The starting design is a nanobody (VHH) that sits against the strands and neighbouring loops of its target, a DUF493 domain-containing protein. All structures and binding effects here are computed by a model rather than measured.

The target sequence is: METTPELQLDYPCHWEYKLVLSVEHNVTTLVQEILEERIHEVRKSQNSTKGNYASYTLRVLVHNADDRKMLFHLLKSHQHIKFVL

The starting nanobody is: QVQLQESGGGLVQAGGSLRLSCAASGRTSSIVETGWYRQAPGKEREFVATISRGGSTLYADSVKGRFTISRDNAKNTVYLQMNSLKPEDTAVYYCAAFASERRRSGSSFRRYEAYWGQGTQVTVSS

The predicted pose of the binder on its target:
Amino acid sequence: METTPELQLDYPCHWEYKLVLSVEHNVTTLVQEILEERIHEVRKSQNSTKGNYASYTLRVLVHNADDRKMLFHLLKSHQHIKFVL
Amino acid sequence: QVQLQESGGGLVQAGGSLRLSCAASGRTSSIVETGWYRQAPGKEREFVATISRGGSTLYADSVKGRFTISRDNAKNTVYLQMNSLKPEDTAVYYCAAFASERRRSGSSFRRYEAYWGQGTQVTVSS
């Protein structure tokens, strides 16, 4: 059986990140600061709020693995994003 | 519909320069990103560079510092200036434009439509 650790054969593609942030922050504004005019959409997950935090799905057009990983780091390093999954 | 026409490819010696052009026609106002991919024989297509409507650029690590992507909105044309060319840059270069869909479903996610040119050959000899 052949093992393929990476299945990225068809870039560009949409990629989804799960973002967790405090309910006091506006996810749309925050994501716009990072992504500006890159193709993206964000929506709140169903039943996503837990205490002071909510989760969201961010969908971004990514061009290769390095782009996807760099964007992960930009999102993760943002002061108001608690977790990126 | 968007139509893309590449030009500017050719044969050049290592260390030389070329400028590729990608002229867009049709529903160009729907385009939110335009960029370049390339494919060498026997290899997978790889990302080179993209430029957003707002002017933000992204480059593959292999070309950063040597290639510059730019746009002339009046001509609906995106350029790839390629300097310090290496034999490894030899490939067919494809222009790609990504347009947002005009309508959203009730799910709020939006998809893109991808449009591709026919490609232009760049050959870098040592």

Numbering runs sequentially along each chain, with no antibody scheme, and residues belong to the binder unless marked as the target's.

Several side chains gather around target H63, a loop residue. E33 in CDR1 and framework Y37 hydrogen bond to it, while framework F47, T50 in CDR2 and F98 in CDR3 rest against it. Y37 and F98 also meet target P12, and V32 touches target I39. On the strands, CDR3 lays F109 across target E41, R43, T57 and R59. Each design below mutates the parent, meaning the best design so far.

As a result of T50S, predicted affinity decreases sharply. T50 lies against target H63 in the parent, but with serine the model cannot place the binder reliably. Serine keeps the hydroxyl and lacks only a methyl group, which suggests that the methyl matters, either filling space beside the histidine or supporting CDR2. The parent stays.

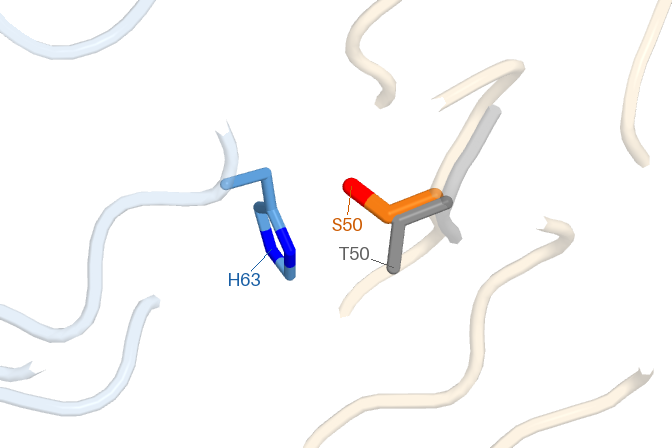
T50S beside target H63, with the old side chain in gray, the new one in orange and the target in blue. Each close-up shows one of several predicted models, with close polar atoms joined by dashes; the text goes by what most predictions agree on, which may be fewer bonds.

After R110Y, the modelled affinity for the target is about the same. This CDR3 position hydrogen bonds to target E41 through its backbone, which tyrosine can do as well as arginine. The ring adds contact with target H40, while F109 loses target T57. With no net benefit, the mutation is left behind.

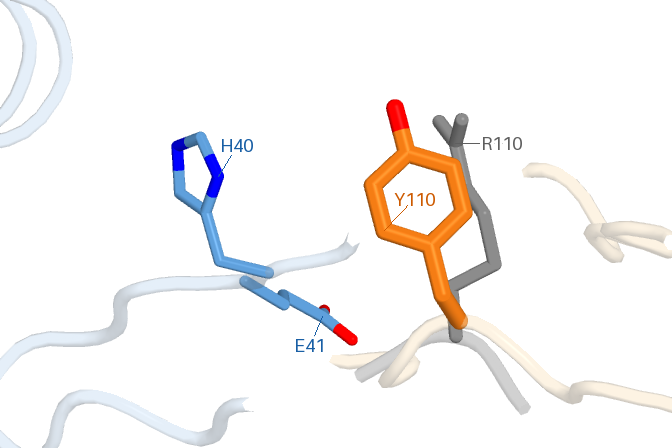
R110Y with target H40 and E41.

Think of G54H+S108G as an upgrade to predicted binding. In CDR2, H54 leans on target E37, where glycine made a backbone hydrogen bond. Position 108 in CDR3 only grazes target E41 and R43 either way, but nearby R104 gains a salt bridge to target E41 and F109 reaches target V42. Glycine's flexibility may let the loop settle, though neither mutation can be credited alone. This design becomes the parent.

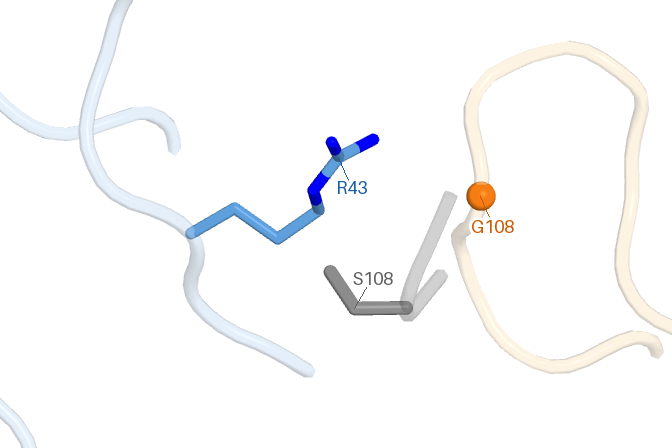
S108G with target R43.

As a result of V32Q, computed affinity increases. Both valine and glutamine lie against target I39 from this CDR1 position, so the contacts do not explain the gain. A polar side chain may simply suit a partly exposed site better. Q32 is carried forward.

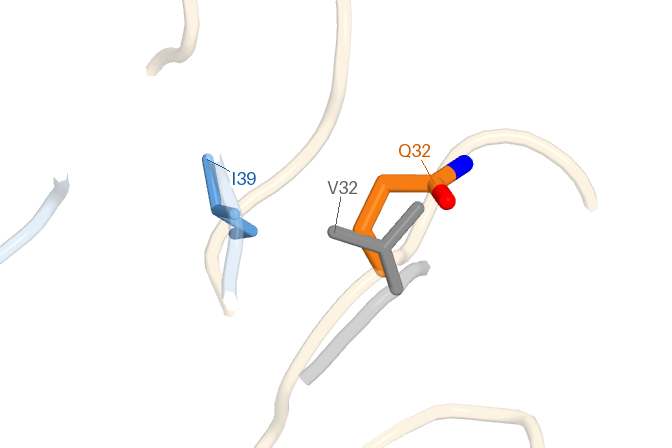
V32Q with target I39.

After F98S+Y112H, the expected affinity is much lower. In the parent, these CDR3 rings cover a largely nonpolar surface: F98 meets target P12, L61 and H63, and Y112 meets target H14 and I39. The smaller, more polar pair yields no dependable complex. Lost hydrophobic burial is a likely cause, although the two effects cannot be separated. Both are discarded.

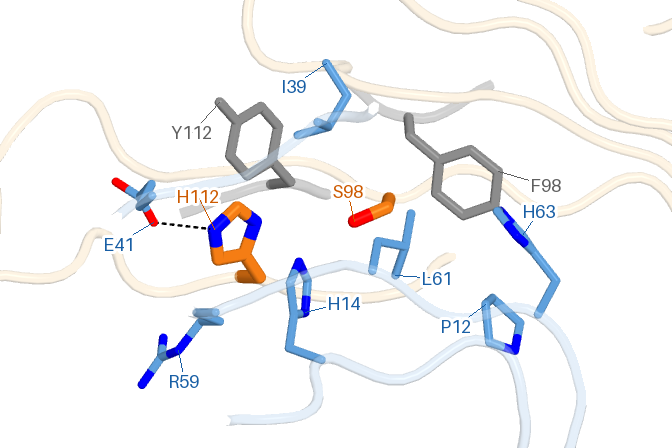
F98S+Y112H among target P12, H14, I39, L61 and H63.

Think of H54G+S105D as a step up in modelled binding. S105 in CDR3 has no lasting partner, whereas aspartate forms a salt bridge with R59 on a target strand. Restoring G54 gives up most of that position's contact with target E37. Meanwhile, S56 gains a hydrogen bond to target E36, and E33 gains one to the backbone of target I39. The new charge pair is an attractive explanation, but the reversion may contribute too. This is the new parent.

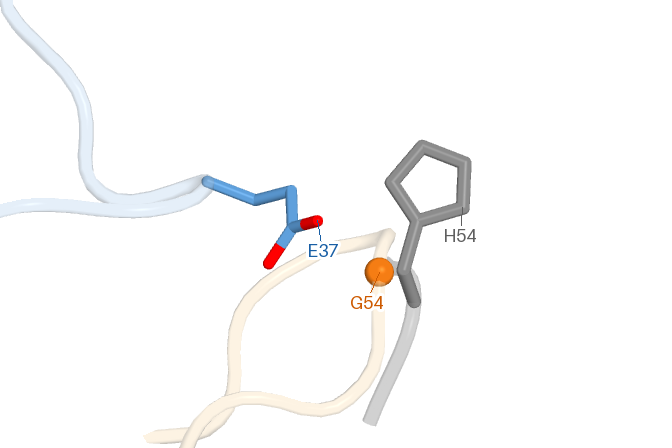
H54G with target E37.

With R104Y+A114V, predicted affinity holds. R104 pairs with target E41 but also sits near the positive charge of target R43. Tyrosine removes both attraction and repulsion, which may roughly cancel. Position 114, also in CDR3, makes no sustained contact before or after. The parent is unchanged.

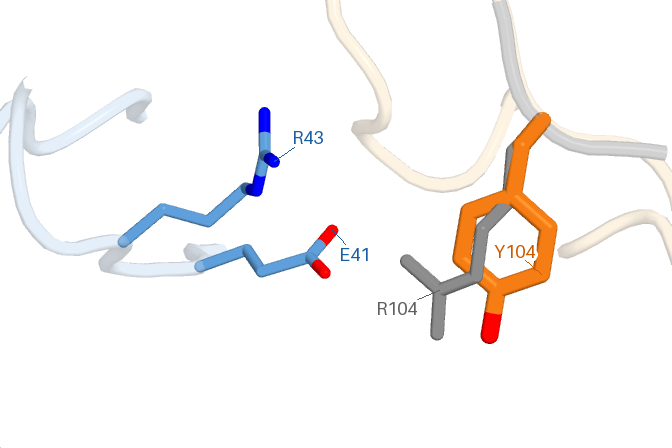
R104Y with target E41 and R43.

After R102P, the computed affinity is lower. Neither residue holds onto the target, yet the contacts of CDR3 rearrange: R103 replaces R104 as the partner of target E41, and D105 loses its salt bridge to target R59. Proline restricts the backbone, so it probably acts by reshaping the loop. R102 stays.

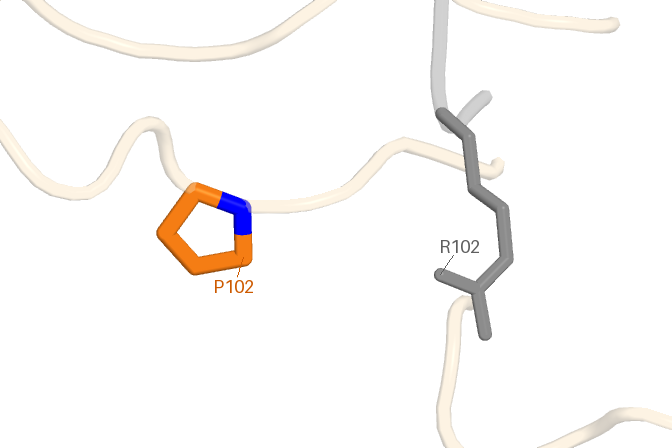
R102P, with the old binder laid onto the new pose and no target residue close enough to draw.

Think of E33L as a severe downgrade to predicted binding. Leucine still touches target I39 but cannot make glutamate's hydrogen bonds to that residue's backbone or to target H63. T50 also loses target H63, and F47 loses target N64. Since R104Y+A114V sheds the same backbone bond without a net penalty, disruption around the histidine is the likelier cause. The parent keeps E33.

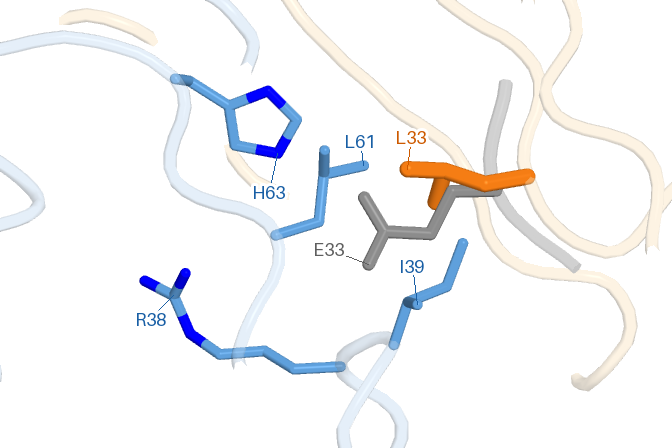
E33L with target R38, I39, L61 and H63.

With S52M+F109T, modelled affinity holds roughly steady. Threonine gives up the phenylalanine's whole footprint on the target strands, and the R104 salt bridge disappears. In CDR2, however, methionine keeps serine's contact with target E37 and extends to target R38, while F98 picks up target I39. Gains in one region may offset losses in the other. Neither mutation is adopted.

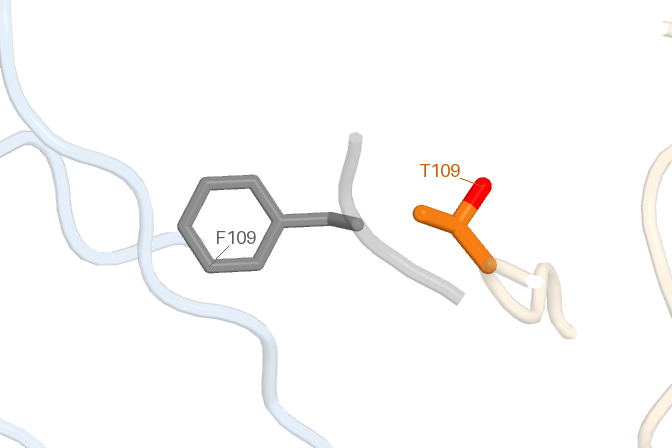
F109T, with the old binder laid onto the new pose and no target residue near enough to show.

After R104V+F109V, the expected affinity is far lower. V104 has no stable contact in place of the salt bridge to target E41. V109 trades the ring's broad packing for a backbone hydrogen bond with target H40, and D105 separates from target R59. CDR3 appears to lose much of its grip on the strands, though either valine could be responsible. The parent stands.

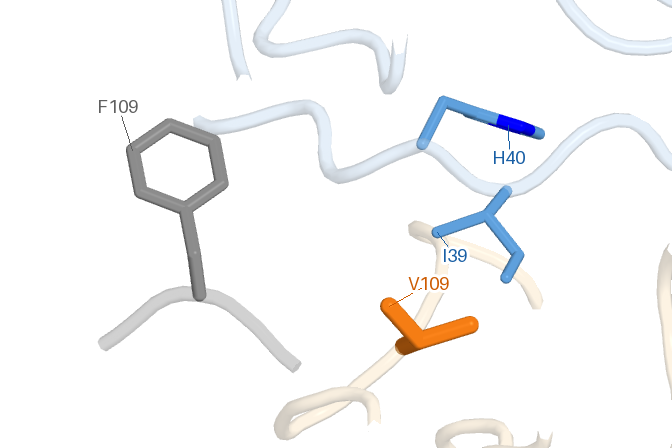
F109V with target I39 and H40, the old binder laid onto the new pose.

Think of L58Q+F98Y as a large setback for computed binding. L58 in CDR2 simply rests on target D67, while glutamine hydrogen bonds to target R38, H63 and D67. Y98 keeps target P12 and L61 but loses target H63, as does Y37. The added hydroxyl may disturb a snug fit, or glutamine may compete for the histidine. Extra hydrogen bonds need not compensate, because polar groups give up water to form them. Both mutations are dropped.

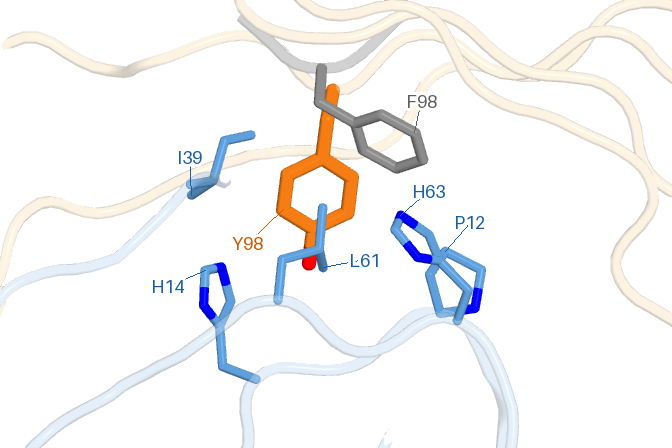
F98Y with target P12, H14, I39, L61 and H63.

As a result of F98N+R110S, predicted affinity falls steeply. The binder shifts on the target, and N98 merely brushes target I39 instead of filling the ring's site. S110 no longer makes the backbone bond to target E41. Serine has the same backbone groups as arginine, so that loss probably reflects the displacement. The parent is retained.

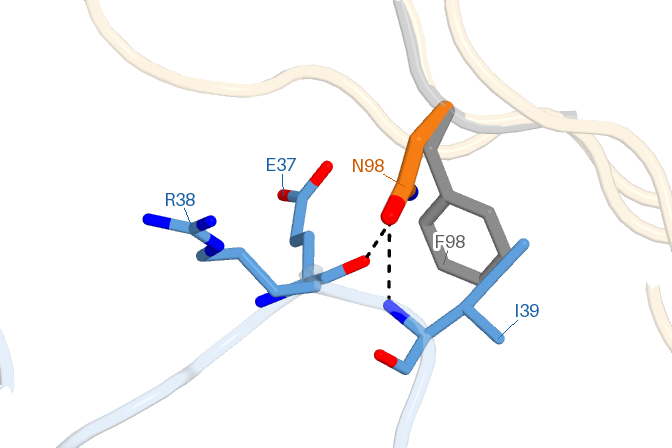
F98N with target E37, R38 and I39, the old binder laid onto the new pose.

After L58Y+F109L, the modelled affinity is much lower. Tyrosine keeps contact with target D67, bonds to its backbone and reaches target M70. Leucine at 109 retains only target R43 from the ring's footprint, and G108 loses its backbone bond to that arginine. Poorer coverage of the strands, extra bulk at 58, or both could be the cause. Neither mutation is kept.

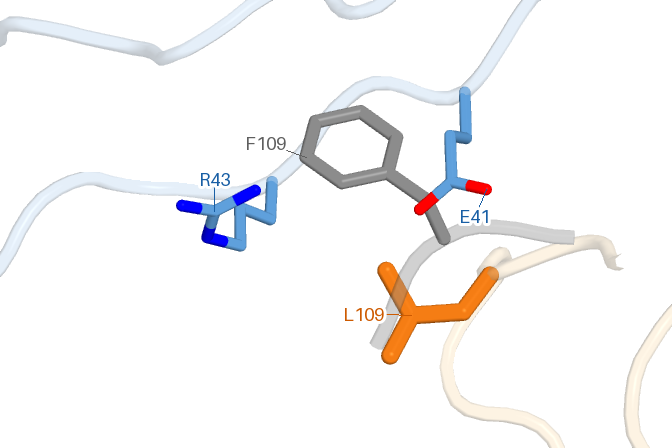
F109L with target E41 and R43, the old binder laid onto the new pose.

Think of L58Y+F98L as a major downgrade to expected binding. Y58 touches target H63 as well as D67, but L98 reaches only target L61, letting go of target P12 and H63. Y37 again loses its hydrogen bond to the histidine. Hydrophobicity alone may be insufficient at 98, although Y58 could share the blame. The parent remains.

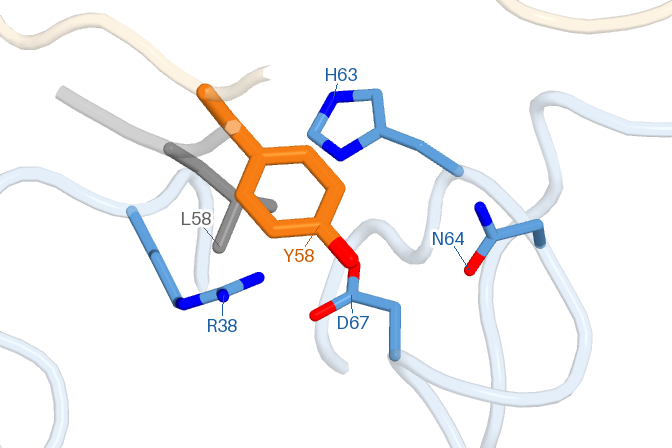
L58Y with target R38, H63, N64 and D67.

As a result of F109Y, predicted affinity decreases. Phenylalanine spans target E41, R43, T57 and R59, whereas tyrosine only skims target E41. The original ring probably lies on the hydrocarbon portions of these polar side chains, in a fit that accommodates an added hydroxyl poorly. F109 stays.

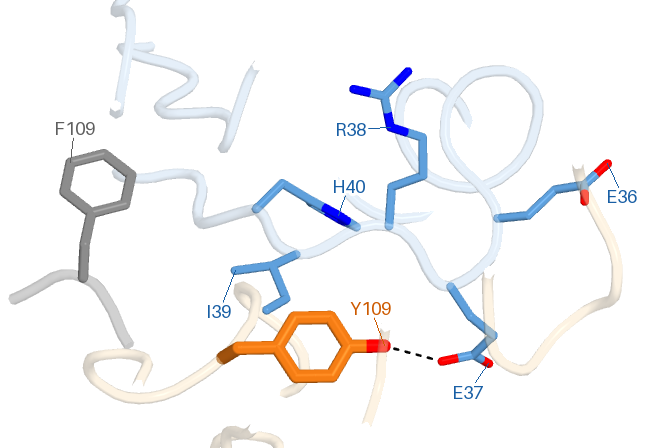
F109Y with target E36, E37, R38, I39 and H40, the old binder laid onto the new pose.

The best design overall is the one produced by H54G+S105D. Because position 54 returns to glycine, it differs from the start by V32Q+S105D+S108G. It is predicted to bind far better than the starting design, with a confidently modelled interface.

Its sequence is: QVQLQESGGGLVQAGGSLRLSCAASGRTSSIQETGWYRQAPGKEREFVATISRGGSTLYADSVKGRFTISRDNAKNTVYLQMNSLKPEDTAVYYCAAFASERRRDGSGFRRYEAYWGQGTQVTVSS

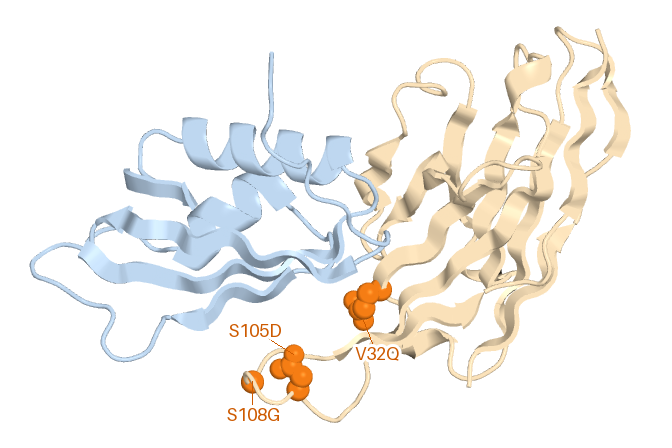
The final complex, with the target in pale blue, the binder in pale orange and the side chains that differ from the start as orange spheres.

Above all, the predictions favor a close fit around target H63 and the neighbouring P12 and L61. That means hydrogen bonding from E33 and Y37, threonine at 50, and phenyl rings at 47 and 98. Single mutations support E33 and T50 directly. Every design that replaces F98 or L58 also fares far worse, though each carries a second mutation.

Along the target's charged strands, the predictions favor a CDR3 with an acid at 105 facing target R59, glycine at 108 and phenylalanine at 109. The evidence for the first two comes from paired mutations, and threonine at 109 is tolerated alongside S52M. Glutamine is preferred over valine at 32, beside target I39, while positions 104 and 110 can accept tyrosine. The changes to avoid are proline at 102, a nonpolar replacement for E33, tyrosine at 109, and new contacts that come at the expense of those around target H63.